The target is a GPW/gp25 family protein from Piscirickettsiaceae. The site considered here combines a helical surface, bearing both charged and hydrophobic side chains, with a neighbouring strand.

Target sequence: MNRTTGKVLSGIDHLRQRIADVLTTPMGTRVMRRDYGSRVFELIDNPMNERFKVEITMAVYEAFKSPVNGLYDLTLISVSVTANTSGQSFIDIEGKYVPTGEMLKLEQIAL

The binder is a 123-residue nanobody, numbered sequentially along its chain, and starts as: QVQLQESGGGLVQPGGSLRLSCAASGDTFSIFLMGWYRQAPGHQRELVAVKISDGVTNYTESVKGRFTISRDNARKMVYLQMNSLKPEDTAVYYCNALTEEYRNFLNEENLYWGQGTQVTVSS

This is the structural model for those sequences.
């Protein structure tokens, strides 16, 4: 019953959760950390068009650059935005996990 | 002010490759984002790829794995390497840029645009 993946999975699972929390938290909603979060949530009601895809990419980039968000353990490489047939938007993120140099692909982050 | 000039378009067979170039001139040190859009006859202009100054990219789904955007800062160039071309890639391809002044005000009037280069994929 010895599984060696739990520790590594736990670290990456925590990173995924931190990224999702940042991206889905509107800025100004935390009492002690008013700059925490992103403007991604402000964009989710917009029509899926080419401007929206670029605006989401810029909002994710800005969230990773903000020191208060604490996402320095992943170097962001790419962002993709997709929608399902019901119009729900999803973000796919690729990046390099700084502690190990491992490439990570974090798919289907629901907005 | 930034001026953009595309080149490298042409006629290519399906499965072929083409490399588009975009030369930037003027106040190029202030460029924050560069990208490629395309417009086929009868369609709205669509995003192909963008690259933010720190290397972060976005590709439209239909070109992922086939197209690569890159920059050569010394030559003030941005490139679009297009591989495994399909007839559906036929369009006028436009280079664009957004300067740091407008990083929070993305809209068409704040983008600089090139004149476009035709890509035709036909057997």
């Amino acid at each position: 019953m010895n599984r060696t993946t739990g520790k590594v999975l736990s670290g990456i699972d925590h990173l995924r959760q931190r990224i999702a929390d940042v991206l889905t938290t509107p800025m100004g909603t935390r009492v002690m950390r008013r700059d925490y979060g992103s403007r991604v949530f402000e964009l989710i009601d917009n029509p899926m068009n080419e401007r929206f895809k670029v605006e989401i990419t810029m909002a994710v980039y800005e969230a990773f650059k903000s020191p208060v968000n604490g996402l320095y353990d992943l170097t962001l490489i790419s962002v993709s935005v997709t929608a399902n047939t019901s119009g729900q938007s999803f973000i796919d993120i690729e990046g390099k996990y700084v502690p190990t140099g491992e490439m990570l692909k974090l798919e289907q982050i629901a907005l | 002010q930034v001026q953009l000039q595309e080149s490298g378009g042409g006629l290519v067979q399906p499965g072929g490759s083409l490399r588009l170039s975009c030369a930037a001139s003027g106040d190029t040190f202030s460029i924050f984002l560069m990208g490629w859009y395309r417009q086929a006859p009868g369609h709205q202009r669509e995003l192909v790829a963008v690259k933010i100054s720190d290397g972060v990219t976005n590709y439209t789904e239909s070109v992922k794995g086939r197209f690569t955007i890159s920059r050569d800062n010394a030559r003030k160039m941005v490139y679009l390497q297009m591989n495994s071309l399909k007839p559906e890639d036929t369009a006028v391809y436009y280079c664009n840029a957004l300067t740091e002044e407008y990083r929070n005000f993305l809209n068409e009037e704040n983008l600089y645009w090139g004149q476009g280069t035709q890509v035709t994929v036909s057997s």

All structures and changes in binding described here come from computation, and none is measured in an experiment. The starting design has no reliable placement on the target, so its contacts are unknown.

The first step puts phenylalanine in place of Val56, in the binder's CDR2. Predicted binding is reduced, and valine stays. Neither version is placed well enough to show why the aromatic ring fares worse.

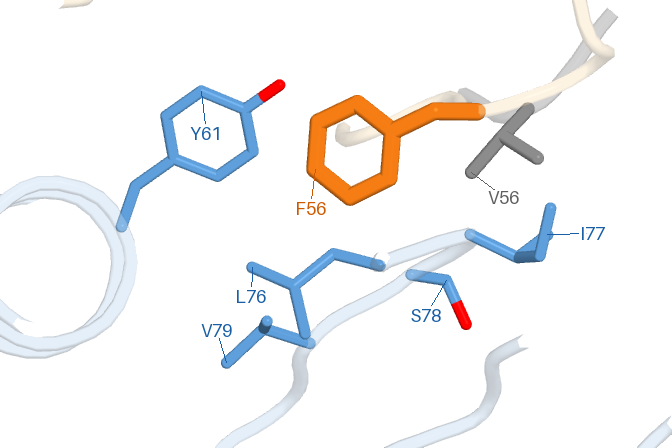
Phenylalanine in place of Val56 near target Tyr61 and Leu76 to Val79, with the old binder overlaid on the new pose (old side chain gray, new orange, target residues blue). In every panel, a dashed line is a polar contact in that particular model; the text follows the consensus of the predictions, so the two can differ.

Next comes isoleucine in place of the same Val56. Predicted affinity is lower than for the starting design. Isoleucine adds just one carbon to a similarly branched side chain, but with no dependable pose the loss goes unexplained.

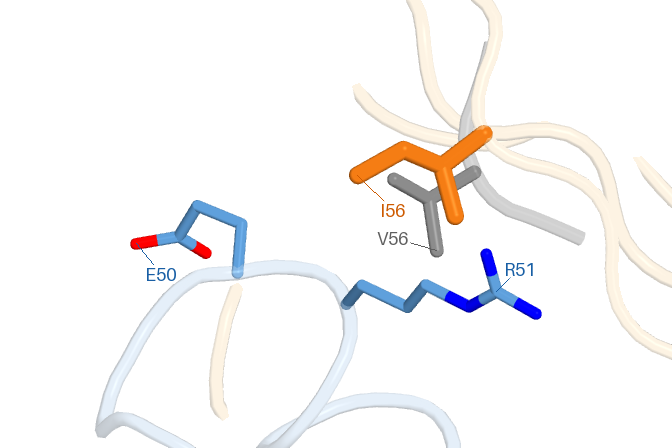
Isoleucine in place of Val56 near target Glu50 and Arg51, with the old binder overlaid on the new pose.

The starting design then takes arginine in place of Asn58 in CDR2 and phenylalanine in place of Asn107 in CDR3. The pair gives a predicted loss and is dropped. Placement remains uncertain, and the effects of the added charge and the added ring cannot be separated.

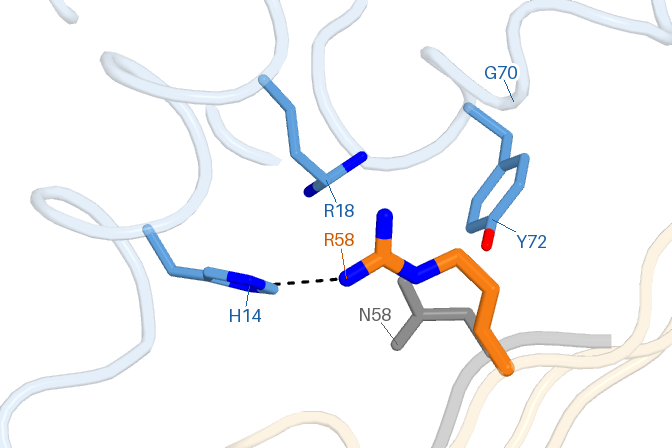
Arginine in place of Asn58 near target His14, Arg18 and Tyr72, with the old binder overlaid on the new pose.

Another step puts glutamine in place of Asn58 and leucine in place of Tyr59, both in CDR2. Predicted binding is essentially unchanged, and neither edit is kept. The binder still has no settled position from which to read contacts.

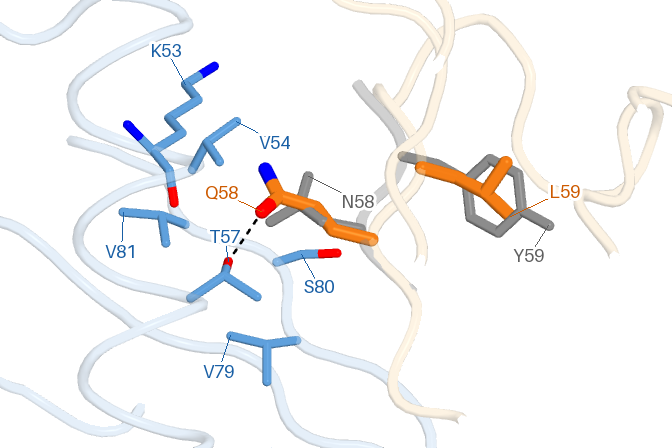
Glutamine and leucine in place of Asn58 and Tyr59, near target Lys53, Val54, Thr57 and Val79 to Val81.

Serine in place of Thr57 removes a methyl group from the binder's CDR2. Predicted binding is improved, making this the best design so far. A credible pose appears, with Ser57 forming backbone-to-backbone hydrogen bonds to target Ile77 and Val79, as paired strands do. Since these bonds use the main chain, the benefit is probably indirect: an unbranched side chain may let the segment lie more easily along the target strand.

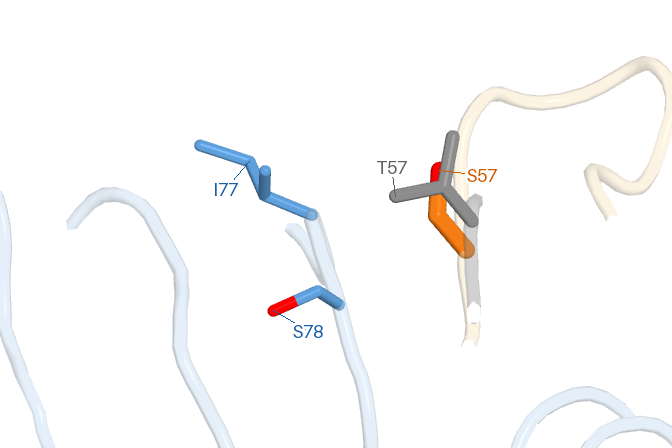
Serine in place of binder Thr57, beside target Ile77 and Ser78.

With Ser57 retained, the next step puts tyrosine in place of Phe32 in CDR1 and proline in place of Val56. Phe32 rests against target Met58 and Tyr61, while Val56 touches target Thr57, Tyr61, Leu76, Ser78 and Val79. Predicted affinity increases greatly, and both edits are carried forward.

Tyr32 keeps the ring's contacts and also reaches target Glu62, forming a hydrogen bond. Pro56 covers much the same patch as valine, and binder Val50 now meets target Val54. The new hydroxyl plausibly suits the glutamate, while proline may stiffen the backbone beside the strand pairing. Neither edit can be credited alone.

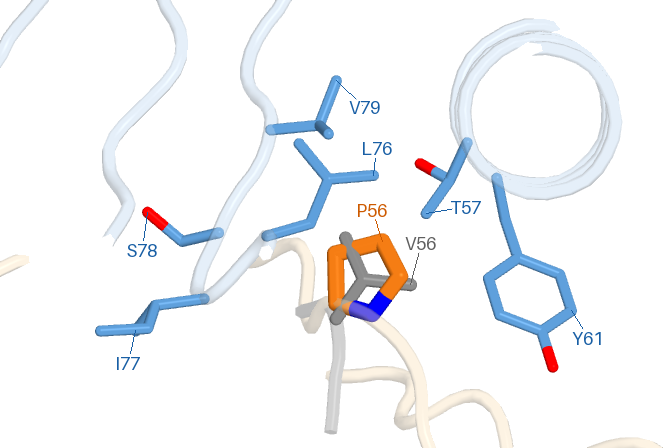
Proline in place of Val56, among target Thr57, Tyr61 and Leu76 to Val79.

Tyrosine in place of Pro56 is then combined with glutamate in place of Asn58. Proline lies against target Tyr61 and the strand, and Asn58 hydrogen-bonds to target Thr57 and the backbone of Lys53 and Val79. The predicted loss is large, so the pair is discarded. No reliable pose survives, perhaps because the ring crowds the strand or the charge is poorly accommodated.

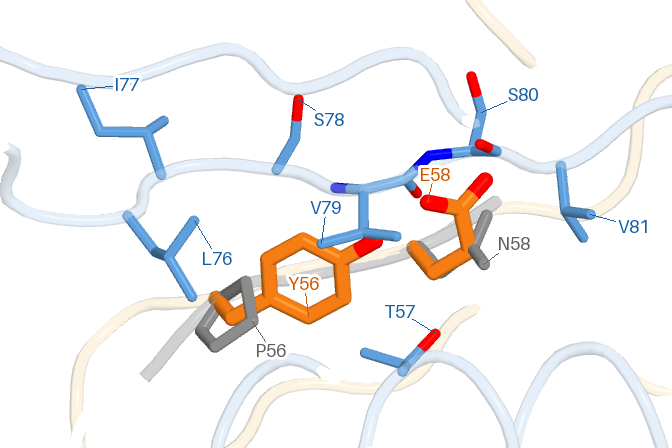
Tyrosine and glutamate in place of Pro56 and Asn58, overlaid on the earlier pose near target Thr57 and Leu76 to Val81.

The following step puts leucine in place of Pro56 and aspartate in place of Leu106. In CDR3, Leu106 lies against target Arg51, Val54 and Glu55, with a backbone hydrogen bond to Arg51. Predicted binding is sharply reduced, and the placement becomes uncertain. Aspartate would bring a negative charge to a hydrophobic contact beside Glu55, though losing proline may also matter.

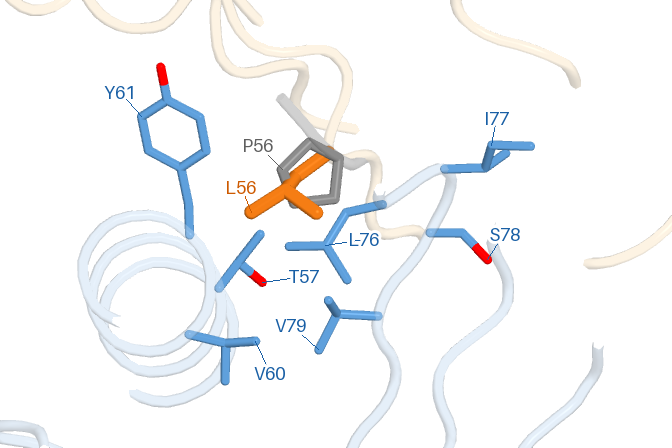
Leucine in place of Pro56, overlaid on the earlier pose near target Thr57, Val60, Tyr61 and Leu76 to Val79.

At the same two contact points, glutamate goes in place of Pro56 and proline in place of Leu106. This is predicted to destabilize the complex severely, and both existing residues stay. There is no trustworthy pose to inspect, but glutamate may suit the largely nonpolar patch poorly, and proline could distort CDR3.

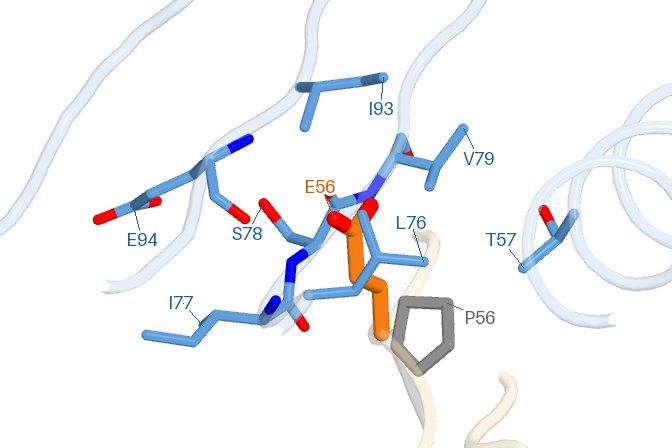
Glutamate in place of Pro56, overlaid on the earlier pose near target Thr57, Leu76 to Val79, Ile93 and Glu94.

Glutamine in place of Asn104 lengthens a CDR3 residue that only grazes target Arg39. Predicted affinity is about the same, and the edit is not adopted. Gln104 finds no consistent partner, suggesting that this position contributes little here.

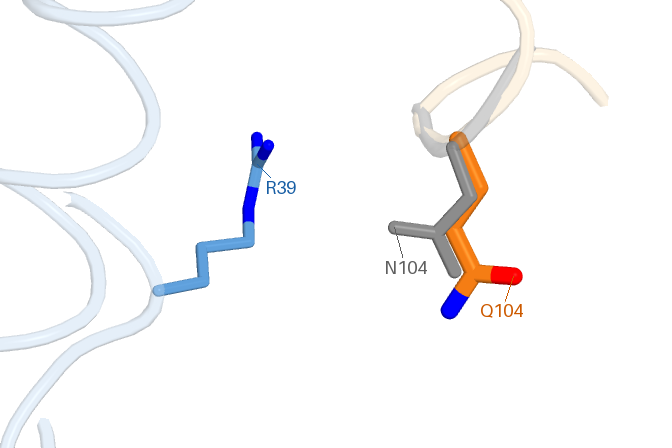
Glutamine in place of Asn104, near target Arg39.

Next are threonine in place of Ile52 and tyrosine in place of Asn104. While Asn104 is peripheral, Ile52 in CDR2 sits against target Thr57, Met58 and Tyr61. Predicted affinity is far lower, and the edits are set aside. The binder loses its defined placement. A smaller, more polar residue probably covers that helical patch less well, although the tyrosine may share responsibility.

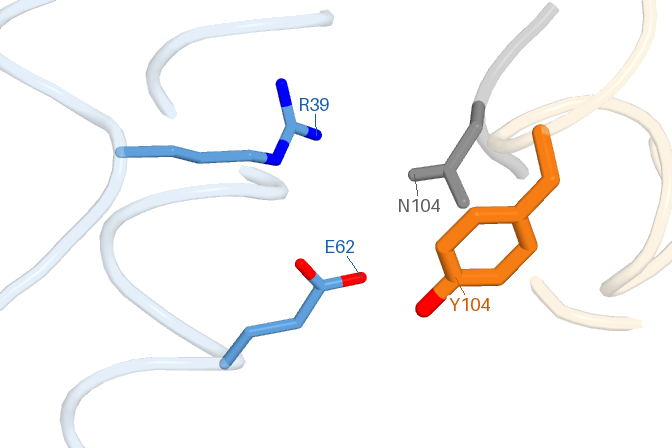
Tyrosine in place of Asn104, overlaid on the earlier pose near target Arg39 and Glu62.

Leucine in place of Asn58 now accompanies glutamine in place of Asn104. The first asparagine hydrogen-bonds to target Lys53, Thr57 and Val79, and the second brushes Arg39. The result is a predicted gain, and both edits enter the best design so far.

Leu58 nestles against target Lys53 and Val54, and Gln104 touches and hydrogen-bonds to Arg39. Binder Ser53 gains a hydrogen bond to target Tyr61, and Leu106 a backbone hydrogen bond to target Glu55. Because glutamine alone made little difference, leucine or the combination is the likely cause. Nonpolar contact with valine and the lysine's carbon chain may be worth more than hydrogen bonds that compete with water.

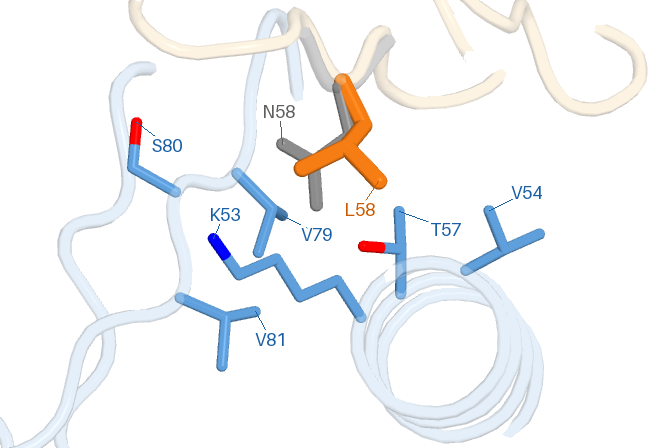
Leucine in place of Asn58, near target Lys53, Val54, Thr57 and Val79 to Val81.

Aspartate in place of Glu108 shortens a CDR3 residue with no lasting target contact. Predicted binding is effectively unchanged, and glutamate stays. Asp108 likewise has no partner, which may explain the indifference, although binder Tyr32, Gln104 and Leu106 lose some contact with the target.

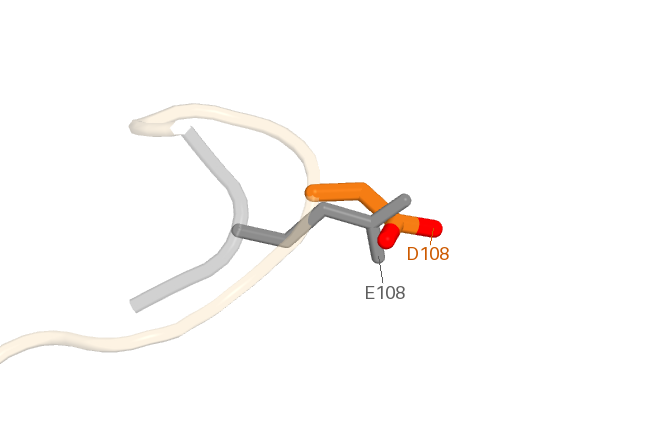
Aspartate in place of Glu108, with no target residue near enough to draw.

That edit is repeated alongside leucine in place of Ser53, a CDR2 residue that touches and hydrogen-bonds to target Tyr61. Predicted affinity holds roughly level, and the pair is not kept. Leu53 still touches the tyrosine without the hydrogen bond, so that bond appears dispensable or offset by nonpolar contact.

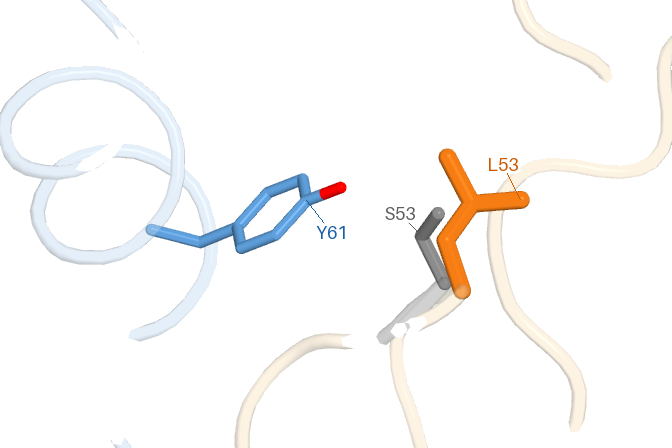
Leucine in place of Ser53, beside target Tyr61.

Another step puts aspartate in place of Leu58, which contacts target Lys53 and Val54, and tyrosine in place of Leu98, a CDR3 residue that skims target Met58. Predicted affinity decreases steeply, so both leucines remain. Asp58 hydrogen-bonds to target Thr57 but gives up leucine's packing, while Tyr98 still hardly reaches Met58. Binder Leu106 gains contact with Met58, but Ser53 parts from target Tyr61 and Tyr32 loses packing against Glu62. Trading a hydrophobic contact for a charge is a plausible cause, though it is not isolated.

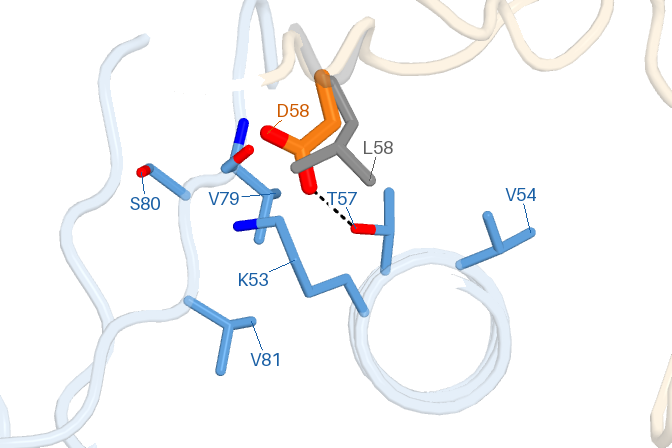
Aspartate in place of Leu58, near target Lys53, Val54, Thr57 and Val79 to Val81.

Alanine in place of Gly55 is paired with serine in place of Pro56 in CDR2. The glycine lightly touches target Tyr61, Leu76 and Ile77, and the proline spans Thr57, Tyr61 and the strand. A large predicted loss follows, with no dependable pose. This turn may need glycine's unusual backbone angles, proline's rigidity and packing, or both.

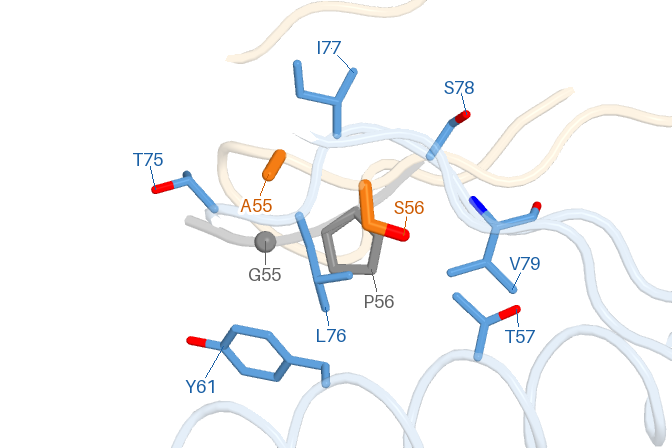
Alanine and serine in place of Gly55 and Pro56, overlaid on the earlier pose near target Thr57, Tyr61 and Thr75 to Val79.

The best design overall carries Tyr32, Pro56, Ser57, Leu58 and Gln104. Its predicted binding is greatly improved over the start, and its interface is modelled with confidence.

Final sequence: QVQLQESGGGLVQPGGSLRLSCAASGDTFSIYLMGWYRQAPGHQRELVAVKISDGPSLYTESVKGRFTISRDNARKMVYLQMNSLKPEDTAVYYCNALTEEYRQFLNEENLYWGQGTQVTVSS

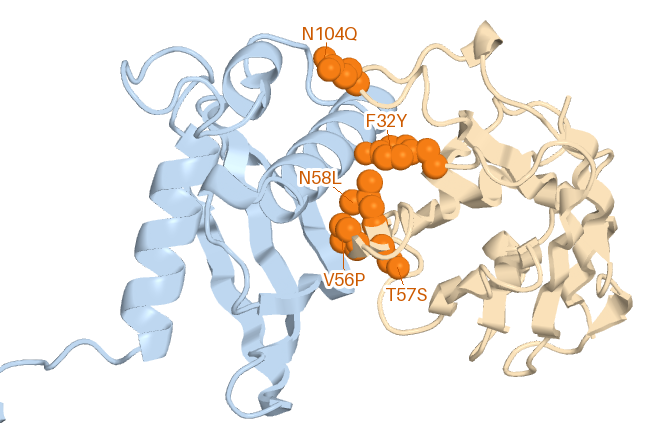
The whole final complex, with the target pale blue, the binder pale orange and side chains that differ from the start as orange spheres.

The predictions favor a binder whose CDR2 backbone pairs with target Ile77 and Val79, with serine preferred to threonine at binder position 57. Around that pairing they favor nonpolar side chains: Pro56 between the target's helix and strand, Ile52 against Met58 and Tyr61, and Leu58 and Leu106 around Val54. Polar partners complete the modelled interface, with binder Tyr32 and Arg103 engaging target Glu62 through a hydrogen bond and a salt bridge, and Gln104 reaching target Arg39. Arg103 is untested, and Gln104 brings no predicted gain alone.

Binder positions 53 and 108 tolerate the edits tried. The predictions argue against acidic residues at binder positions 56, 58 and 106, a small polar residue at 52, and disturbing the Gly55 and Pro56 turn. These cautions rest mostly on paired edits, so they point more firmly to preserving the hydrophobic surface and loop shape as a whole than to any single residue.